# Antibody Fv variants against a Vibrionaceae viroplasmin family protein

The target is a viroplasmin family protein from Vibrionaceae.

Target sequence: MAKKKCAAHVVVQGHKPGVYTNFGDVKVQIDGYKGKVNWGCGSVVEAEQQYHAICAWRCSSPENKAEKLTLDKAKKIVASILG

Starting Fv, numbered sequentially along each chain: VH: EVQLVESGGGLVQPGGSLRLSCAASGFTFSDYNMNWVRQAPGKGLEWVGEIGDEHADYTTHYAESVKGRFTISRDDSKNSLYLQMNSLKTEDTAVYYCARFTFAPVYFGGSYAPQDPWGQGTTVTVSS VL: DIVMTQTPLSLSVTPGQPASISCKSSQSLVSYSGYNYLNWVLQKPGQSPQRLIYEASNRDSGVPDRFSGSGSGTDFTLKISRVEAEDVGVYYCMQYLSLYTFGQGTKLEIK

Backbone model:
Amino acid sequence: MAKKKCAAHVVVQGHKPGVYTNFGDVKVQIDGYKGKVNWGCGSVVEAEQQYHAICAWRCSSPENKAEKLTLDKAKKIVASILG
Amino acid sequence: EVQLVESGGGLVQPGGSLRLSCAASGFTFSDYNMNWVRQAPGKGLEWVGEIGDEHADYTTHYAESVKGRFTISRDDSKNSLYLQMNSLKTEDTAVYYCARFTFAPVYFGGSYAPQDPWGQGTTVTVSS
Amino acid sequence: DIVMTQTPLSLSVTPGQPASISCKSSQSLVSYSGYNYLNWVLQKPGQSPQRLIYEASNRDSGVPDRFSGSGSGTDFTLKISRVEAEDVGVYYCMQYLSLYTFGQGTKLEIK
């Protein structure tokens, strides 16, 4: 069951990755997508910071840019960069 | 096919109360934040307030001009949005719209332009 | 609260001529990632408002390419390269960085 008390959502792997404020728009990005990685945040600012952390990590090397992430690894990347 | 239909407008005296409804169809209502916007005669648009979706725990926010007098609520089982207006003033005279606003995603590459539907509005007149 | 200021408030244009509408915010609307939390909304006579431009510069589906949005941060512009009769109405900028605020609106008329 997805977390309920969220003001924004990060989609790291989905049809169109990004930050969304409505869960209906998140569902468009993850329905039918194998390897989806997404989570909720308490604010838009938090979601943007976390999404940008993933983008920065991907841009740091070609291997990172290509890597298919799990939810756990994506969250560890965010924690490492923002921590 | 996405539709929002407001109802419940009418004539009310200053100090009175009125409850507006907005019926939604064509989308999964419980997954979207919803908004009320009003437009006084001959004037521009004024945001009134929002209520979050189920994932935002239905948190509400209000414009300062209506805070403490207006209450937004929703019933997801009925696909309905409500605006309870109390202590009405002549300044509250307006057409009231319900609307669904979507943030575009923050990403690189591609575009995403989900709909921002508005209803046709319902008229509230506050007059002696 | 973020204040949105539009200029001009009224604009009368000969068909085929360009139009330009300015919108200024009291606070920067650009995010860390370069995302501008600014939409343009058109209300045609007798109709409900409809979104025209999202994220400052992206046209909604069905919006002609004679409409263009530009700007970032606090200063935004909507331009119509050649005004047509169907473009009449009131144009609003709307910020959505912190809750929502509309500009006062710019009424576009045909001379």
């Amino acid at each position: 069951m997805a977390k309920k008390k969220c003001a924004a959502h990060v989609v790291v792997q989905g049809h169109k990755p990004g930050v969304y404020t409505n869960f209906g728009d998140v569902k468009v990005q993850i329905d039918g997508y194998k390897g989806k990685v997404n989570w909720g945040c308490g604010s838009v600012v938090e979601a943007e910071q976390q999404y940008h952390a993933i983008c920065a990590w991907r841009c740091s090397s070609p291997e990172n840019k290509a890597e298919k992430l799990t939810l756990d690894k994506a969250k560890k990347i965010v924690a490492s960069i923002l921590g | 096919e996405v539709q929002l239909v407001e109802s419940g407008g009418g004539l009310v005296q200053p100090g009175g109360s009125l409850r507006l409804s907005c019926a939604a169809s064509g989308f999964t209502f419980s997954d979207y934040n919803m908004n009320w916007v009003r437009q006084a005669p001959g004037k521009g648009l004024e945001w009134v307030g929002e209520i979050g979706d189920e994932h935002a725990d239905y948190t509400t926010h209000y414009a300062e001009s209506v805070k403490g007098r207006f209450t937004i609520s929703r019933d997801d089982s009925k696909n309905s949005l409500y605006l309870q207006m109390n202590s009405l003033k002549t300044e509250d005279t307006a057409v009231y719209y319900c609307a669904r606003f979507t943030f575009a995603p923050v990403y690189f590459g591609g575009s995403y332009a989900p709909q921002d539907p508005w209803g046709q509005g319902t008229t509230v007149t506050v007059s002696s | 609260d973020i204040v949105m200021t539009q200029t001009p408030l009224s604009l009368s244009v000969t068909p085929g001529q360009p139009a330009s509408i300015s919108c200024k915010s009291s606070q920067s609307l650009v995010s860390y990632s370069g995302y501008n939390y600014l939409n343009w909304v058109l209300q045609k006579p007798g109709q409900s408002p409809q979104r025209l431009i999202y994220e400052a510069s992206n046209r909604d589906s069905g919006v002609p390419d004679r409409f263009s949005g530009s700007g970032s941060g606090t200063d935004f512009t909507l331009k119509i390269s050649r005004v047509e009769a169907e473009d009449v109405g009131v144009y609003y900028c709307m910020q959505y960085l912190s809750l929502y605020t509309f500009g006062q609106g710019t009424k576009l008329e045909i001379k």

Nothing here has been assayed: all structures and effects on binding are a model's predictions.

## CDR-H1 and CDR-H3 along target residues 16 to 28

The first mutant is VH D31->A/F103->Y. VH D31 lies against target F23 and G24 and forms a salt bridge with target K27, while VH F103 only grazes target T21. After these mutations, the binder is predicted to hold the target more tightly than the starting design does, and it becomes the current lead. The alanine keeps the backbone hydrogen bonds but loses the salt bridge. The tyrosine covers target V19, T21 and V44 and hydrogen-bonds to E48, which may outweigh that loss.

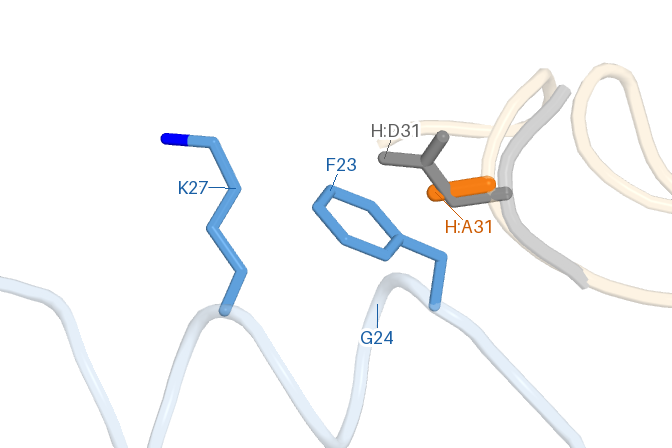
VH D31->A beside target F23, G24 and K27, with the old side chain gray, the new one orange and the target's residues blue. Dashes in these pictures mark polar contacts in a single prediction; the text counts only contacts that most of the models share.

VH Y107->F/Y112->F removes two hydroxyls. VH Y107 rests on target K16, P17 and G18; VH Y112 rests on target Y20, D25 and V28 and hydrogen-bonds to D25. The pair would seem to lower predicted affinity, so the lead stays. VH F107 shifts to target Y51, and VH F112 keeps its packing without the bond. That missing bond is a plausible cost, though either mutation could be responsible.

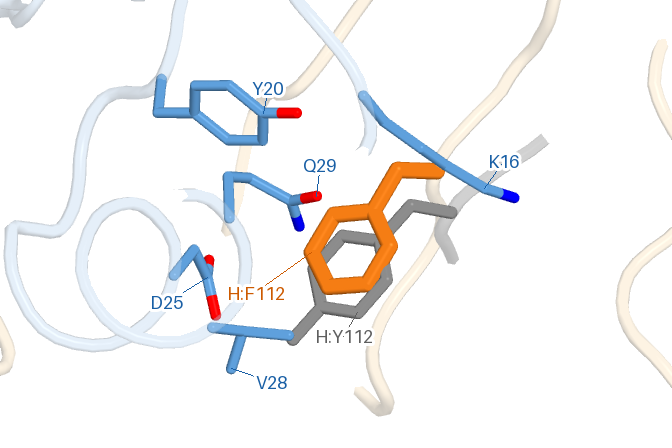
VH Y112->F among target K16, Y20, D25, V28 and Q29.

## The target's V19 strand and E48 helix

In VH P105->V/VL Y37->H, the proline being replaced just brushes target V19, and the tyrosine hydrogen-bonds to target E48. Modelled binding probably improves, and both mutations join the current lead. VH V105 makes a backbone hydrogen bond with target V19, while VL H37 hardly reaches target E48. Unlike proline, valine has a backbone NH and favors an extended strand, so better strand pairing is a likely explanation, although neither mutation is tested alone.

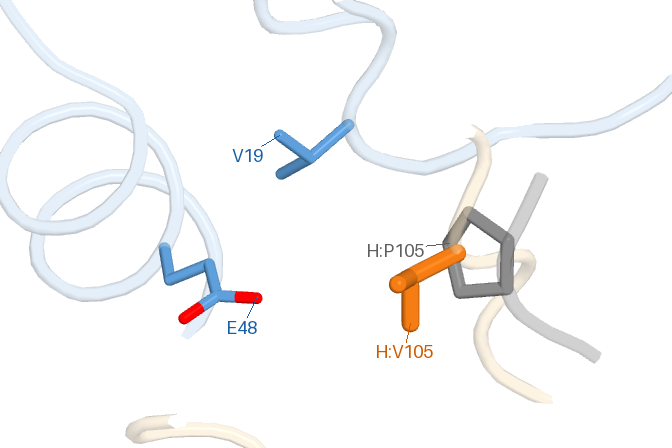
VH P105->V with target V19 and E48.

VL Y32->T replaces a ring that lies across target E48, Q49 and H52 and has a backbone-mediated hydrogen bond to E48. The mutant is expected to grip more loosely than the current lead. Threonine hydrogen-bonds to target Q49, but one bond apparently cannot replace broad aromatic coverage of the helix.

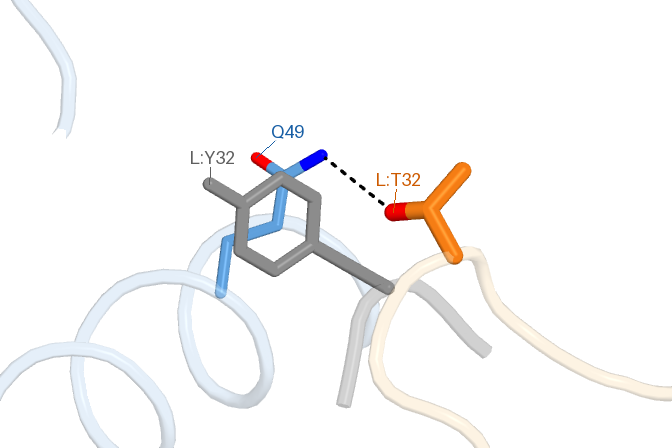
VL Y32->T near target Q49, with the old binder overlaid on the new pose.

## The aromatic contacts and their neighbors

VH Y32->L/Y107->I makes two rings aliphatic. VH Y32 contacts target N22 and G24 and hydrogen-bonds to D25; VH Y107 pairs with the backbone of target P17 and touches G18 and Y51. Computed affinity appears much lower, and the lead is kept. No reliable bound arrangement emerges, so contacts cannot show which ring is missed more.

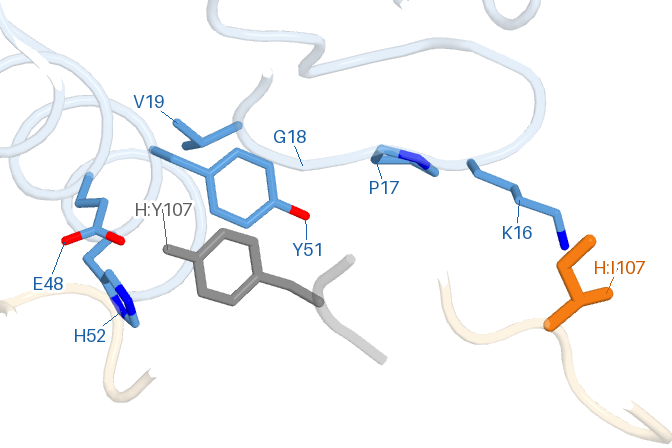
VH Y107->I overlaid on the earlier design's pose, near target P17, G18, Y51 and H52.

VH Y103->S/VL Y32->S shortens two tyrosines. The first spans target V19, T21 and V44 and bonds to T21 and E48; the second covers target E48, Q49 and H52. Predicted binding probably deteriorates sharply. Both serines make only glancing contact, suggesting that a hydroxyl is of little use here without the length to reach the target.

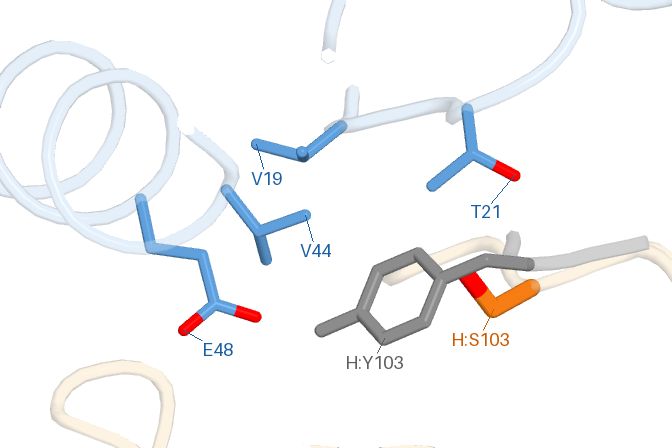
VH Y103->S facing target V19, T21, V44 and E48.

VH F108->L changes a residue that leans on target C55. In the model, the mutant holds on about as tightly as the current lead, which is retained. Leucine settles against target P17 instead, perhaps trading one hydrophobic contact for a comparable one.

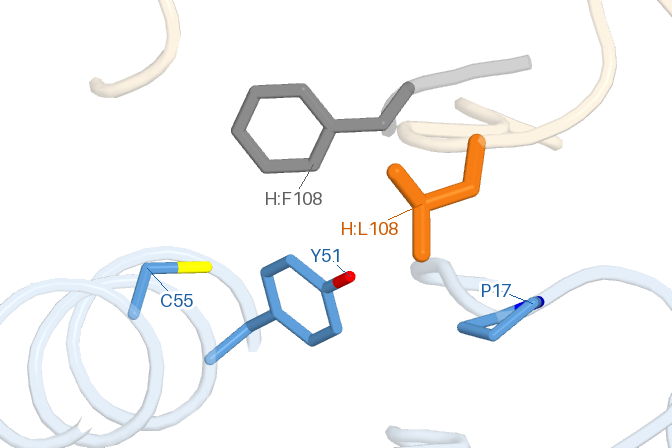
VH F108->L with target P17, Y51 and C55.

## CDR-H1 and CDR-H2 near target N22 and K5

VH Y32->V/D57->Y alters the ring over target N22, G24 and D25 and an aspartate against target K5. The combination seems to leave predicted affinity far lower. Valine reaches only target N22 and loses the D25 hydrogen bond, while the new tyrosine spreads over target K3, K4 and K5. Both mutants lacking VH Y32 fare badly, which points to that ring, but removing a negative charge beside lysines could also hurt.

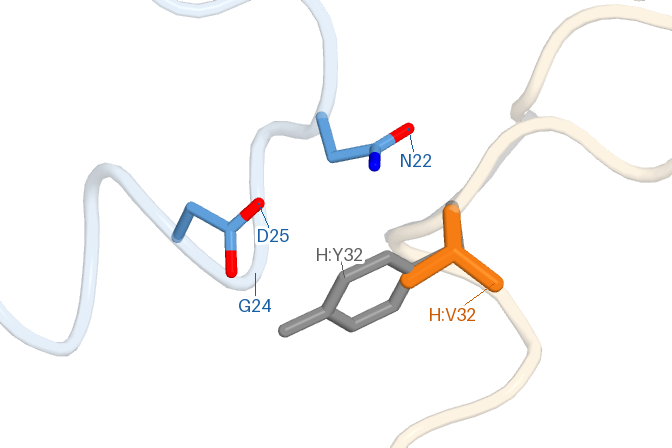
VH Y32->V beside target N22, G24 and D25.

VH N33->S trims an asparagine that hydrogen-bonds to target N22 and to the backbone of T21. For this mutant, computed binding probably falls steeply. Serine keeps the bond to target N22 but not the one to T21, and VH D57 loses contact with target K5. The amide's reach and ability to both donate and accept bonds may help seat the loop.

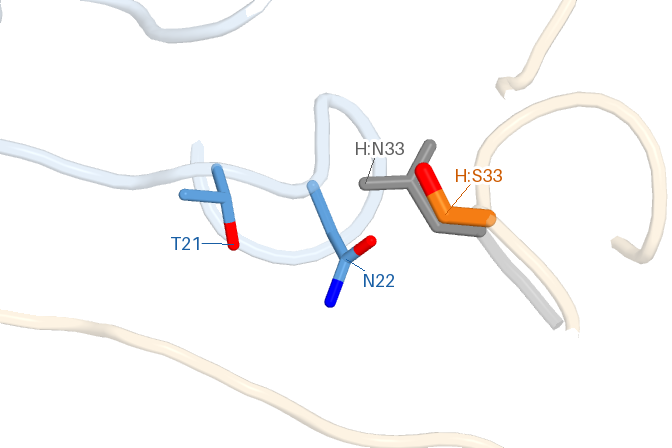
VH N33->S next to target T21 and N22.

VH A31->D restores the starting residue where alanine bonds to the backbone of target F23 and G24 and rests on F23. The binder is now predicted to hold on more tightly, and this mutant becomes the current lead. Aspartate regains packing against target G24 and the salt bridge with K27. Elsewhere, VH A56 bonds to target C6 and VH Y107 to target H52, while VH Y32 and N33 each lose a hydrogen bond. A larger, polar side chain seems to suit this site, implying that VH F103->Y drove the first mutant's gain.

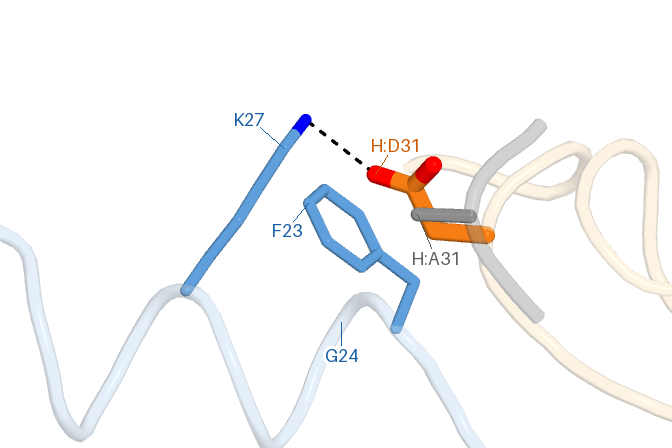
VH A31->D beside target F23, G24 and K27.

## CDR-H3 and the surrounding loops

VH Y103->R replaces the ring that contacts target T21 and V44 and hydrogen-bonds to E48. Modelled affinity would seem to stay where it was, and so does the lead. Arginine keeps the backbone pairing and packing with target T21, but not the V44 and E48 contacts. Its long chain and positive charge near the acidic target E48 may compensate.

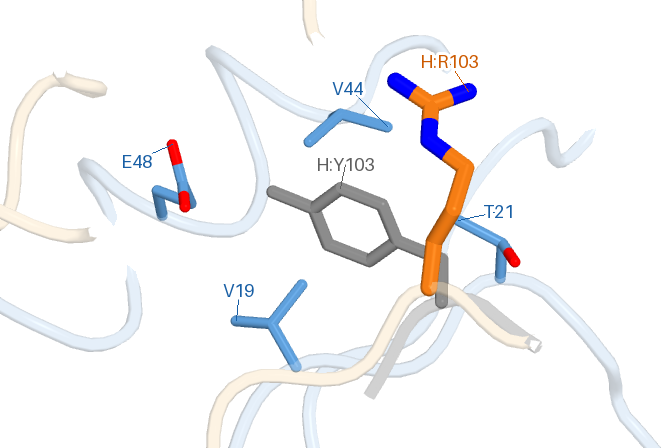
VH Y103->R with target V19, T21, V44 and E48.

VH E54->W/S111->W adds two bulky rings. VH E54 scarcely meets target K3, and VH S111 has a backbone-mediated hydrogen bond to target K16. Predicted binding probably persists unchanged, and neither mutation is kept. VH W54 lies against target K3 and bonds to it, whereas VH W111 finds no lasting contact, so gain and loss may cancel.

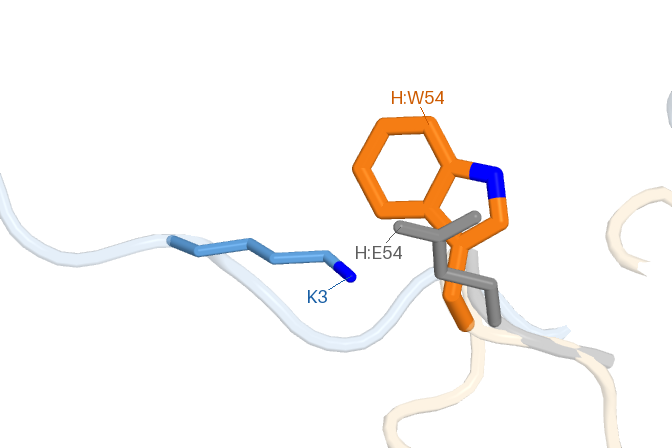
VH E54->W next to target K3.

VH Y103->L/VL S31->Y changes the tyrosine bridging target T21, V44 and E48, along with a serine at the fringe of target E48. The mutant is expected to hold on more loosely than the current lead. Leucine retains only target T21, and VL Y31 picks up target V45. Arginine gave up the same contacts without penalty, so leucine's shorter, wholly nonpolar side chain may be the trouble, though the VL mutation could contribute.

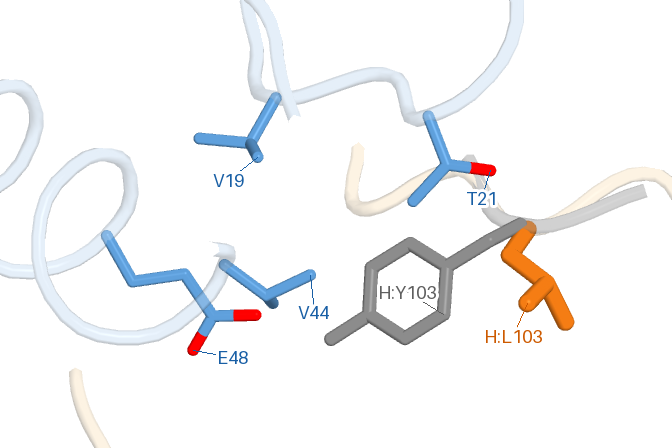
VH Y103->L facing target V19, T21, V44 and E48.

VH D31->Q neutralizes the residue that sits on target F23 and G24 and pairs with K27. Computed affinity appears unchanged, and the lead keeps its aspartate. Glutamine preserves the backbone bonds and packing without the salt bridge. This suggests that the fit against target G24, which alanine lacked, matters more than the charge.

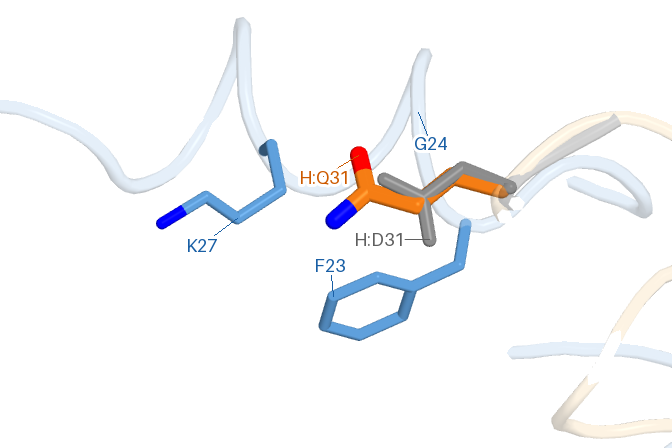
VH D31->Q beside target F23, G24 and K27.

VH Y112->M removes the ring that lies on target Y20, D25 and V28 and hydrogen-bonds to D25. Binding probably weakens, according to the model. Methionine makes no stable contact, and VH Y107 also loses its hold on target G18 and H52. The rigid ring may therefore help position the rest of CDR-H3.

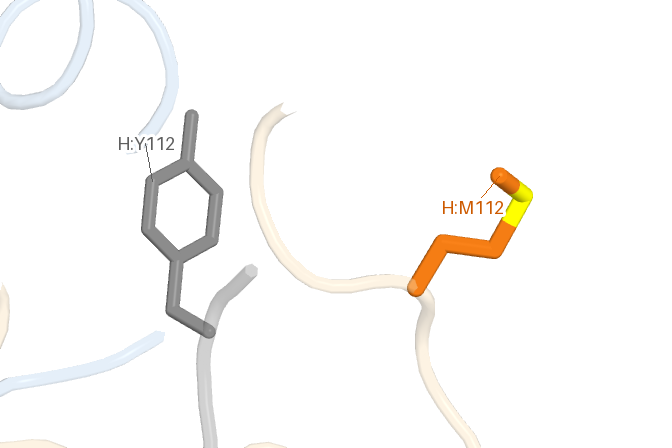
VH Y112->M, with the old binder overlaid on the new pose and no target residue near enough to draw.

VH Y112->D/VL S33->H replaces that same ring and a serine that only skims target E48 and H52. The predicted grip is far looser than the current lead's. The histidine now packs against both helix residues, but the aspartate merely grazes target K16, and VH Y107 loses its bonds to target P17 and H52. Placing an acid where tyrosine bonded to target D25 may add repulsion to the lost packing, although the histidine's share is unknown.

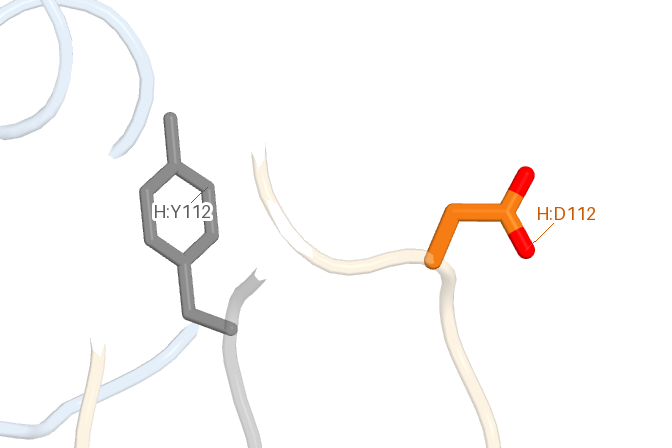
VH Y112->D, with the old binder overlaid on the new pose and no target residue within drawing range.

VH A104->V/V106->H enlarges residues that touch target Y20 and K16, respectively. The pair seems to leave predicted affinity where it was, and the lead stands. VH V104 stays on target Y20, while VH H106 hardly meets target P17 and G18. VH Y107 loses its bond to target P17 as VH N33 regains one to target T21, possibly an even exchange.

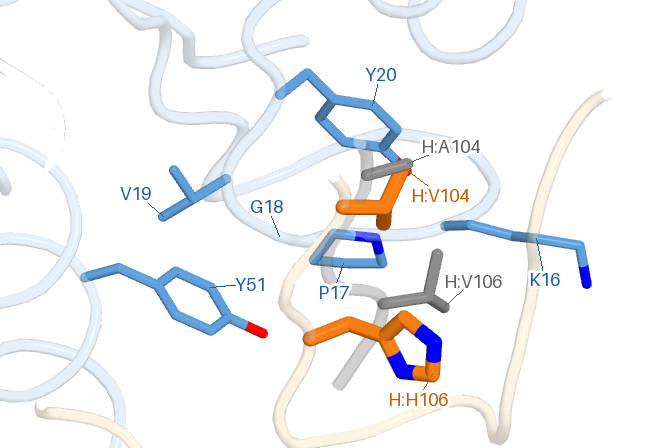
VH A104->V/V106->H along target K16, P17, G18, V19, Y20 and Y51.

## The whole interface

The best design carries VH F103->Y/P105->V and VL Y37->H, and is predicted to bind far better than the starting Fv.

Its sequence: VH: EVQLVESGGGLVQPGGSLRLSCAASGFTFSDYNMNWVRQAPGKGLEWVGEIGDEHADYTTHYAESVKGRFTISRDDSKNSLYLQMNSLKTEDTAVYYCARFTYAVVYFGGSYAPQDPWGQGTTVTVSS VL: DIVMTQTPLSLSVTPGQPASISCKSSQSLVSYSGYNHLNWVLQKPGQSPQRLIYEASNRDSGVPDRFSGSGSGTDFTLKISRVEAEDVGVYYCMQYLSLYTFGQGTKLEIK

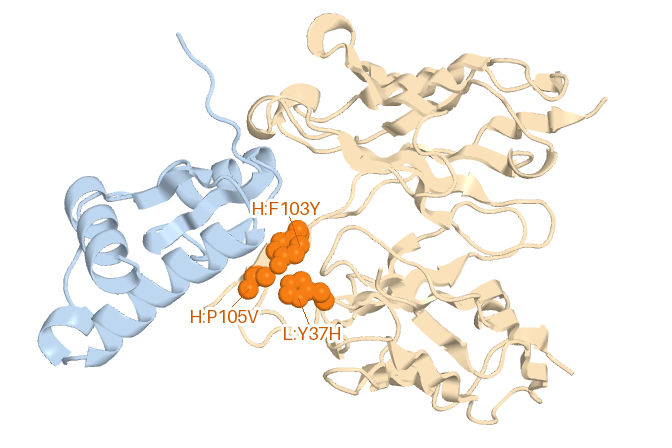
The final complex, with the target pale blue, the binder pale orange and side chains that differ from the start as orange spheres.

The predictions favor a CDR-H3 whose backbone pairs with target T21, V19 and P17 through VH 103, 105 and 107, with a free NH at VH 105. VH 103 does best with a long side chain ending in a polar group, such as tyrosine or arginine. Tyrosine is favored at VH 112, over target Y20, D25 and V28, and at VL 32, over target E48, Q49 and H52. It also appears preferable at VH 32 and 107, though only paired mutations support this.

Around target T21 to G24, the predictions favor asparagine at VH 33 and aspartate or glutamine at VH 31. VH 54, 104, 106, 108 and 111 tolerate the mutants tried, without predicted gain. The changes to avoid are shortening VH 31 or 33, swapping the contact tyrosines above for small or aliphatic residues, and probably placing proline at VH 105 or an acid at VH 112.